Biochemist: The chemical problem here is to pair with the exposed backbone of a strand while covering the greasy and polar side chains around it. The target is D,D-heptose 1,7-bisphosphate phosphatase from Comamonas, and the binder is a 67-residue miniprotein.

The target sequence is MKVVVFDYLGSIDPDSVGAVMDVSTWQAQPGIADAIAHLNHHGWHVVQAVNQPGLGRGSLEIAELTAVQQRLQKILNAAGGRIEAFFFCPHAPEEHCDCRKPAPGLLLQIAARCGVAPQELWVVGLCQAHIQAGLAVGAKVALVMPDPSLHIDCTPCAQSPLPRYANWMALAHALAPD

The starting binder is GRKFTAEDRLEMVRNNYGEDIDEELEELAEEIVEKITDKDELQDLSVMFFDKDAFKEFFKEELEKFR

The two are predicted to dock like this:
Amino acid sequence: MKVVVFDYLGSIDPDSVGAVMDVSTWQAQPGIADAIAHLNHHGWHVVQAVNQPGLGRGSLEIAELTAVQQRLQKILNAAGGRIEAFFFCPHAPEEHCDCRKPAPGLLLQIAARCGVAPQELWVVGLCQAHIQAGLAVGAKVALVMPDPSLHIDCTPCAQSPLPRYANWMALAHALAPD
Amino acid sequence: GRKFTAEDRLEMVRNNYGEDIDEELEELAEEIVEKITDKDELQDLSVMFFDKDAFKEFFKEELEKFR
């Protein structure tokens, strides 16, 4: 089974310092719908693993989260793609849970649910916590970094260069060549 | 902080499917709220499935843990 795990896919990282989730201004990241449709059409199962600390802080309601995910799903469906499941950690950082990335809990749940070893997952994105969670479980990782001057701290993984792609479609073609 | 509960999962199901929720899915969701409220071990597992059949299978698997 081919499984790829994305982070947040909108215009705002819900885990960033000072983040305010405004559903009315939310936009999908450029190219994500076509990339996910491409992956799906090549037999990839697509899931998300996202830190959602607004839930634990009370600054984000369940209904607001659901509305954002439904909007994303509509955008994906229009391109012929889908996300199968959205896994999320609702905890604020100070709760010290086992599921908030870079802790491995969300990825372990995804692997178990999909019936694969964690090493069979592809964990893809930009955020340090997301990539570090992937490395911690021995998953395959890839960076989508449109600005090559950006640096992700991949310690203790700094000994091997990680695959890096300029955009989502480039990543999709690399995972699923024509 | 706020814990994510079985009742939050039920709210997610109702918000996601609305009038398209079927009787079996609603019954499974209500049964899981009743049983999981007595067990804190699942409050950290937070997932939204977009396919109704996947939600039904998820809830059936969760219920098996409380047999």

How do they fit together?

Structural biologist: Structures and outcomes are all computed, so every change in binding is a prediction, never a measurement. The binder's Ser46, Met48 and Phe50 form backbone hydrogen bonds with the target's Phe88, Phe86 and Glu84. Its Phe4 and first helix cover the target's Ile62, and its last helix meets the target's Arg113. This design is our first incumbent, the best so far, against which a mutant is judged.

Biochemist: The first mutant changes the binder's arginine 9 to phenylalanine, aspartate 20 to glutamate and isoleucine 21 to phenylalanine. What happens?

Structural biologist: Predicted binding is essentially unchanged, so the incumbent stays. None of these positions keeps in touch with the target before or after, so the new rings apparently have nothing there to cover.

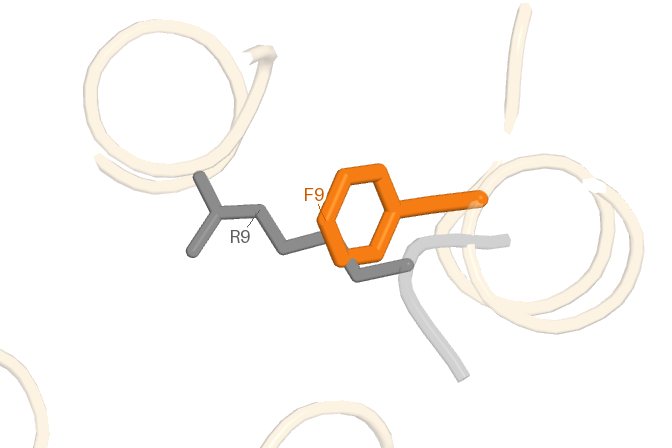
Arginine 9 to phenylalanine, with no target residue near enough to draw; close-ups show old side chains in gray, new ones in orange and target residues in blue. In every panel, a dashed line is a polar contact in that particular model; the text goes by what most predictions agree on, which may be fewer bonds.

Biochemist: What about lysine 39 to arginine with aspartate 44 to lysine?

Structural biologist: This mutant is predicted to bind better and becomes the incumbent. Lys39 has no lasting contact, whereas Arg39 lies against the target's His91 and Cys97 and hydrogen-bonds to its Glu95 backbone. Arginine's flat, hydrogen-donating tip plausibly suits that loop. Position 44 only grazes the target's Gln109 either way, though its charge reversal could contribute.

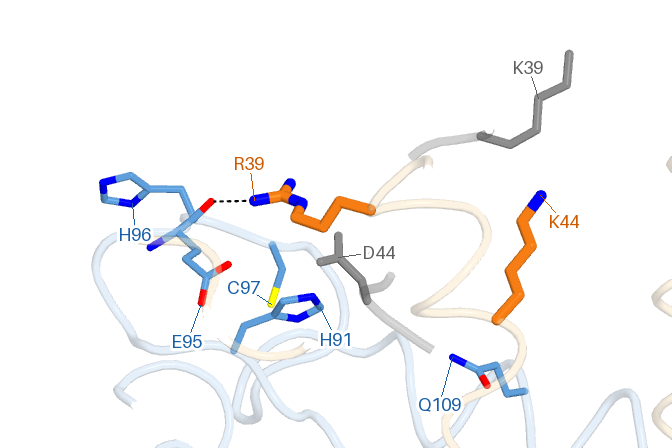
Lysine 39 to arginine and aspartate 44 to lysine, with the old binder overlaid on the new pose, near target His91, Glu95, Cys97 and Gln109.

Biochemist: And aspartate 8 to valine, glutamate 11 to alanine and phenylalanine 49 to leucine?

Structural biologist: Predicted binding is far weaker, with no reliable placement of the binder. In the incumbent, Asp8 and Glu11 rest on the target's Ile62, and Phe49 on its Ala85. Trimming side chains at both patches may remove too much support, but I cannot single one out.

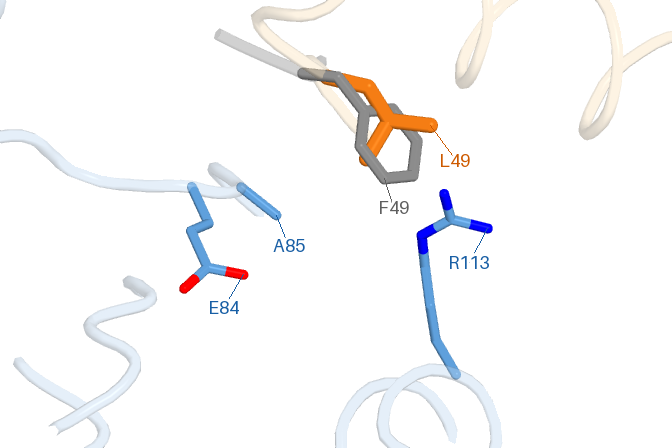
Phenylalanine 49 to leucine, near target Glu84, Ala85 and Arg113.

Biochemist: Suppose we change threonine 37 to aspartate and serine 46 to alanine.

Structural biologist: That is predicted to bind worse. Position 37 stays off the target, and Ala46 preserves serine's backbone bond and packing with the target's Phe88. The binder's Arg39, however, loses its hold on the target loop, so the cost may be indirect.

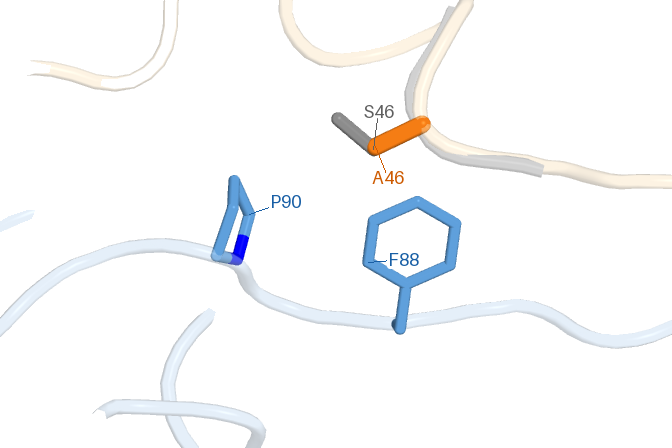
Serine 46 to alanine, beside target Phe88 and Pro90.

Biochemist: What if serine 46 to alanine comes with phenylalanine 58 to tyrosine?

Structural biologist: Again predicted binding is weaker. Ala46 keeps the target's Phe88 and adds its Pro90, while Tyr58 lies on its Arg113 as phenylalanine does. The binder's Arg39 leaves the target's His91. Alanine is common to both mutants, hinting that serine's hydroxyl matters, though these contacts do not show how.

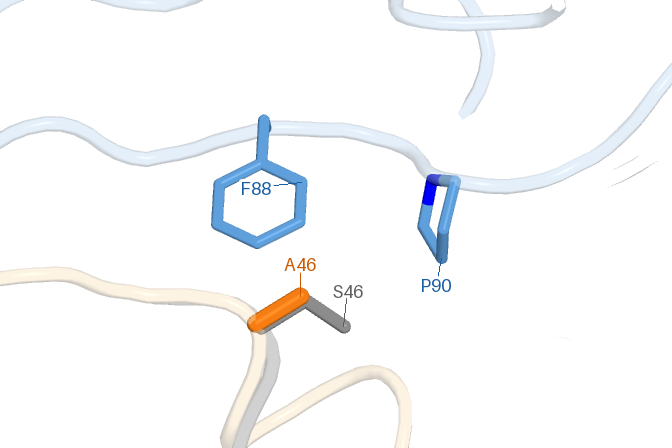
Serine 46 to alanine, with target Phe88 and Pro90.

Biochemist: How do glutamate 11 to glycine and phenylalanine 58 to glutamine fare?

Structural biologist: The pair is predicted to bind worse. Packing against the target's Ile62 and Arg113, respectively, dwindles to a graze, and the binder's Arg39 loses its contacts. Glycine has no side chain and tends to loosen helices, while glutamine offers arginine no aromatic face. Either could be responsible.

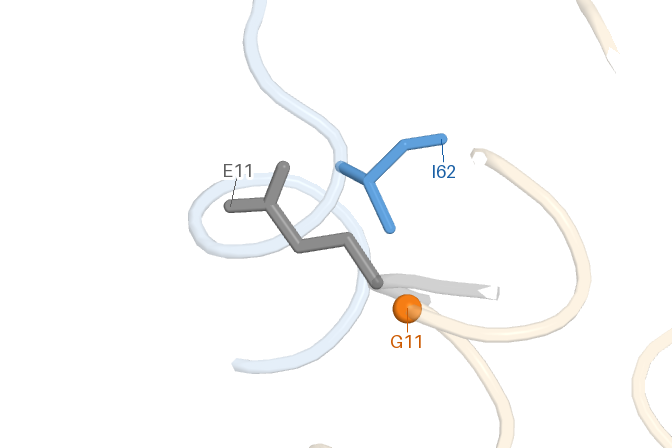
Glutamate 11 to glycine, next to target Ile62.

Biochemist: Take phenylalanine 4 to proline, arginine 39 to lysine and valine 47 to alanine.

Structural biologist: Predicted binding is much weaker, and the complex has no dependable arrangement. The incumbent's Phe4 covers the target's Leu55, Phe88 and Pro90, its Val47 meets Phe87, and its Arg39 holds the His91 loop. Proline and alanine offer less nonpolar surface, so several supports probably weaken together.

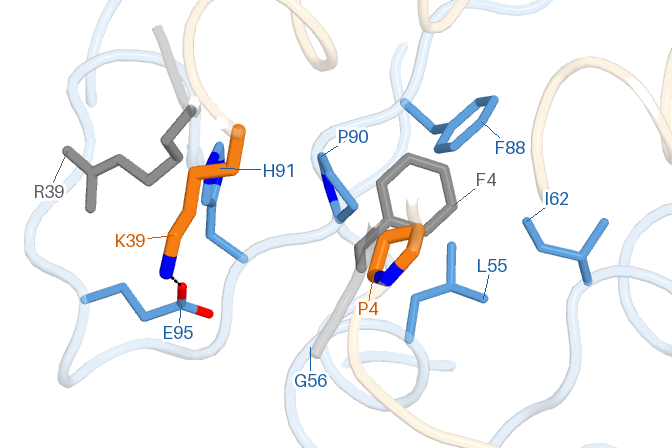
Phenylalanine 4 to proline and arginine 39 to lysine, with target Leu55, Phe88, Pro90, His91 and Glu95.

Biochemist: What comes of glutamate 11 to aspartate and glutamine 43 to methionine?

Structural biologist: The mutant is predicted to bind far worse, and its position is uncertain. Glu11 normally touches the target's Ile62, and Gln43 its His91 and Cys99. Aspartate is shorter and less comfortable in a helix, and methionine lacks glutamine's hydrogen-bonding amide; either might matter.

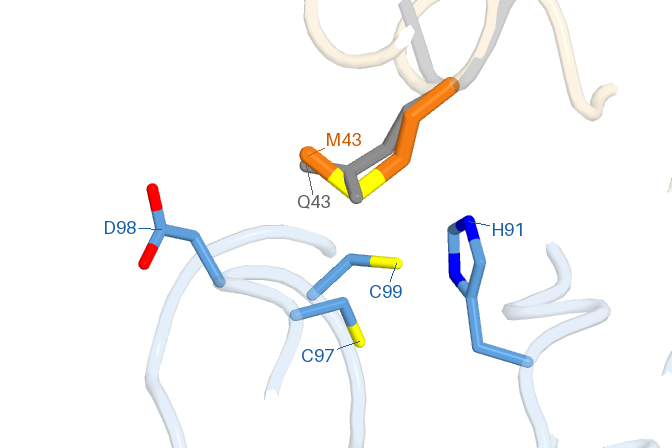
Glutamine 43 to methionine, near target His91, Cys97 and Cys99.

Biochemist: And aspartate 20 to glutamate with methionine 48 to glutamine?

Structural biologist: Far weaker binding is predicted, again without a trustworthy pose. Asp20 is off the interface, whereas Met48 pairs with and leans on the target's Phe86. I suspect the polar amide beside that ring, since Glu20 also appears in the neutral first mutant.

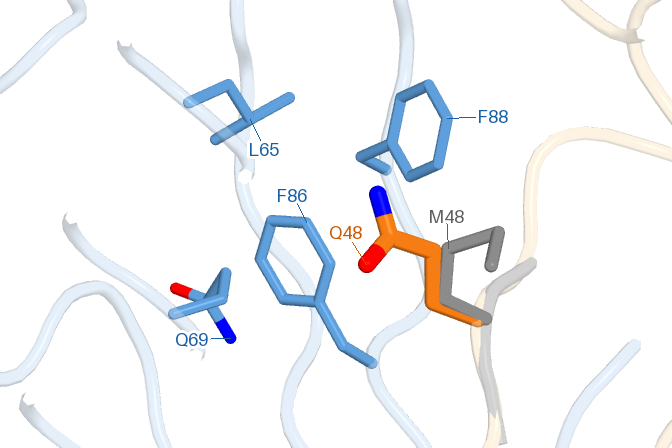
Methionine 48 to glutamine, among target Leu65, Gln69, Phe86 and Phe88.

Biochemist: How about arginine 39 to phenylalanine and phenylalanine 50 to methionine?

Structural biologist: They are predicted to bind worse together. Phe39 keeps none of arginine's contacts and has no side-chain hydrogen-bond donor. Met50 retains the backbone bond to the target's Glu84 and packing on its Gln73, but loses its Ile83, which a broad ring may cover more fully.

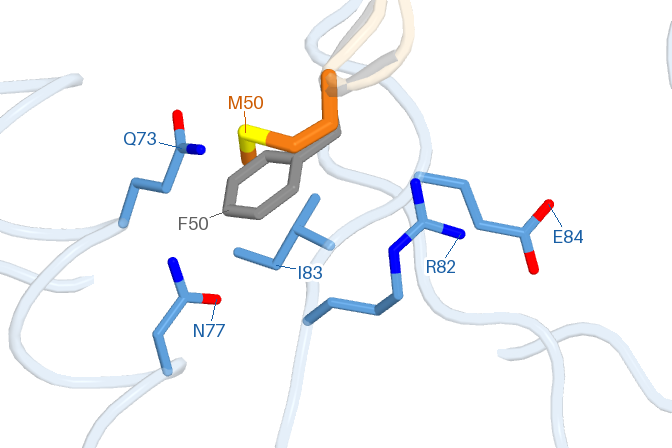
Phenylalanine 50 to methionine, near target Gln73, Ile83 and Glu84.

Biochemist: Consider lysine 3 to methionine with arginine 39 to lysine.

Structural biologist: Predicted binding is weaker. Position 3 merely brushes the target, at Leu55 and Gly56 before and Glu95 afterward. Lys39 keeps the charge but loses the target's His91, Glu95 and Cys97, suggesting that charge alone cannot replace arginine's shape and hydrogen bonding.

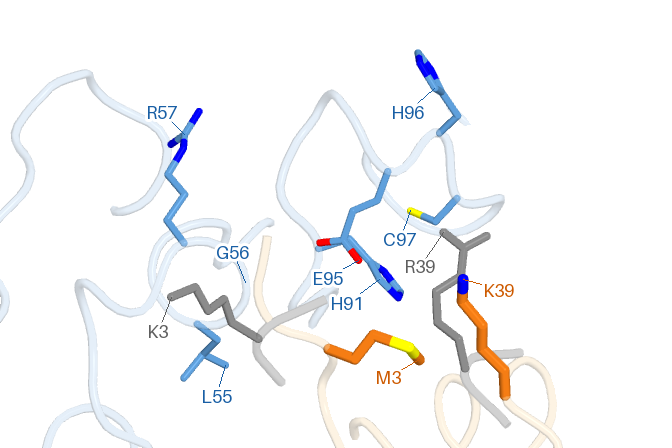
Arginine 39 to lysine and lysine 3 to methionine, with target Leu55, Gly56, His91, Glu95 and Cys97.

Biochemist: What do asparagine 16 to phenylalanine and isoleucine 32 to alanine do?

Structural biologist: This mutant is predicted to bind better, and takes over as incumbent. Asn16 only skims the target's Thr66 and Gln70; Phe16 settles on both, with a backbone hydrogen bond to Gln70. Polar residues have carbon surfaces that a ring can cover, which likely helps here. Position 32 stays off the target, though an indirect effect remains possible.

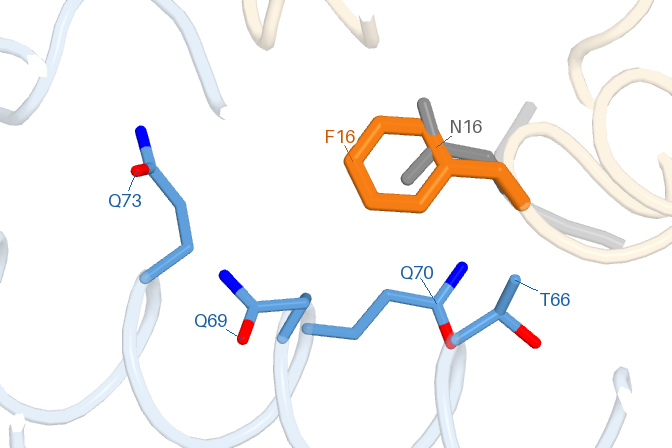
Asparagine 16 to phenylalanine, beside target Thr66, Gln69, Gln70 and Gln73.

Biochemist: Now combine serine 46 to alanine, methionine 48 to glutamine and phenylalanine 58 to tyrosine.

Structural biologist: The combination is predicted to bind worse. All three keep their target partners, Phe88, Phe86 and Arg113, so glutamine 48 can fit the strand. Elsewhere, the binder's Met12, Asn15 and Arg39 come away from the target's Leu55, Ala63 and His91, perhaps reflecting a poorer overall seat.

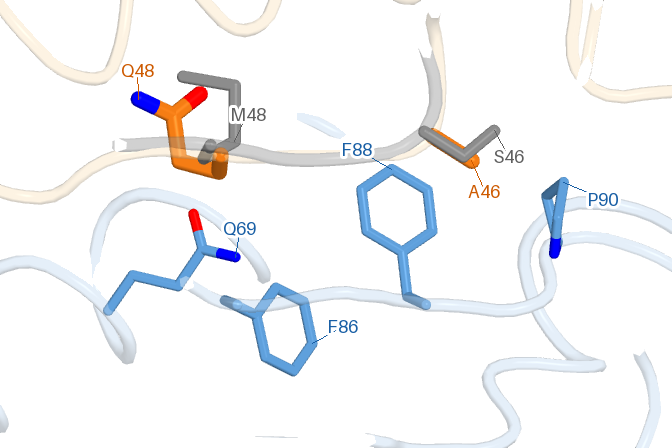
Serine 46 to alanine and methionine 48 to glutamine, with target Gln69, Phe86, Phe88 and Pro90.

Biochemist: And serine 46 to alanine, methionine 48 to glutamine and phenylalanine 50 to proline?

Structural biologist: Predicted binding is far weaker. The backbone bonds to the target's Phe88, Phe86 and Glu84 vanish, and Pro50 hardly reaches the surface that phenylalanine covers. Proline lacks a backbone NH and fits strands poorly. It is the likely disruptor, since the pairing survives the other substitutions in the previous mutant.

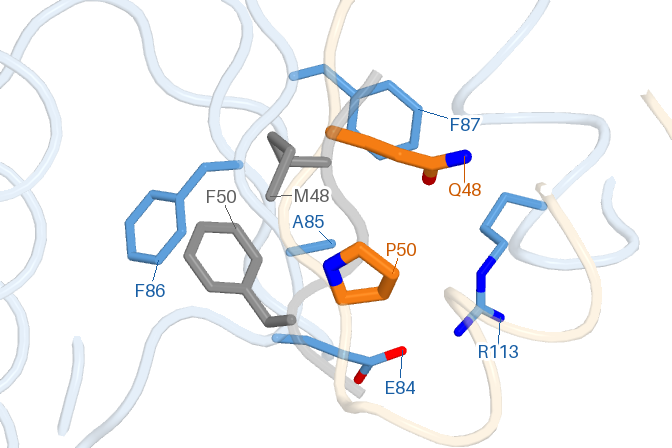
Phenylalanine 50 to proline and methionine 48 to glutamine, with the old binder overlaid on the new pose, along target Glu84 to Phe87.

Biochemist: What about arginine 9 to lysine and glutamate 62 to leucine?

Structural biologist: That mutant is predicted to bind much worse. Neither binder position steadily touches the target before or after; the starting salt bridge from Glu62 to the target's Arg113 is already absent in the incumbent. Small gains and losses elsewhere do not explain so large a drop.

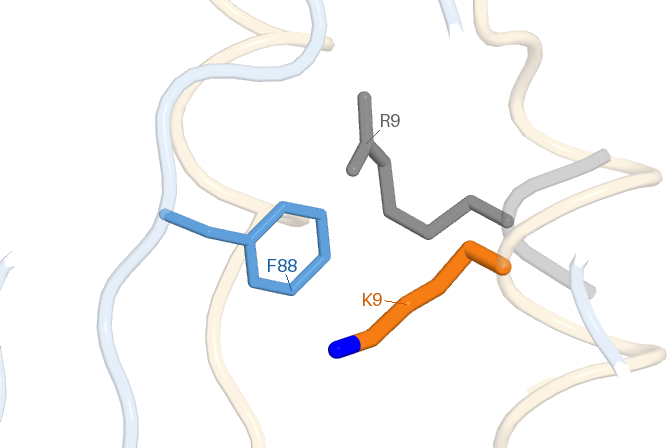
Arginine 9 to lysine, with target Phe88.

Biochemist: How does it go with phenylalanine 58 to tyrosine, phenylalanine 59 to leucine and phenylalanine 66 to leucine?

Structural biologist: Predicted binding is stronger, making this the incumbent. Tyr58 still lies on the target's Arg113, and positions 59 and 66 remain off the interface. The binder's Asn15 gains hydrogen bonds to the target's Thr66 and Gln70, and its Phe16 reaches Gln69, although its Arg39 gives up His91 and Cys97. The leucines may adjust the binder's own packing. Tyrosine also appears in mutants that fare worse, so I cannot credit it alone.

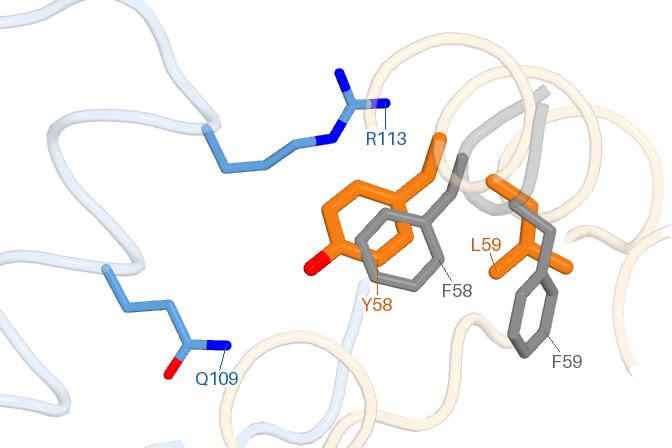
Phenylalanine 58 to tyrosine and phenylalanine 59 to leucine, near target Gln109 and Arg113.

Biochemist: Which design is best overall?

Structural biologist: That last one, which carries Phe16, Ala32, Arg39, Lys44, Tyr58, Leu59 and Leu66. It is predicted to bind far better than the start, with a confidently modelled interface.

Its sequence is GRKFTAEDRLEMVRNFYGEDIDEELEELAEEAVEKITDRDELQKLSVMFFDKDAFKEYLKEELEKLR

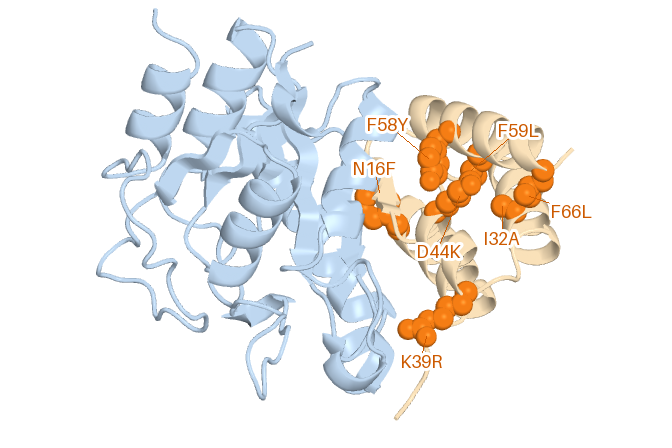
The final complex, with the target pale blue, the binder pale orange and side chains that differ from the start as orange spheres.

Biochemist: So what does this target want from a binder?

Structural biologist: The predictions favor backbone pairing with the target's Glu84, Phe86 and Phe88, using Ser46 followed by nonpolar side chains at binder positions 47 to 50, ending in phenylalanine. They favor Phe4 and Met12 over the target's Ile62 and Phe88, with Asp8 and Glu11 alongside, and Asn15 and an aromatic ring at 16 against its Thr66 and Gln70. Arg39 suits the target's Glu95 backbone, Gln43 supplies hydrogen bonds to its Phe88 and Gln109, and a ring at 58 with Glu61 suits its Arg113.

Since substitutions come in groups, the cautions are inferences too. The predictions argue against proline in the pairing segment, alanine at 46, glutamine at 48, lysine or phenylalanine at 39, and smaller side chains at 4 or 11, and against assuming that positions off the interface can change freely.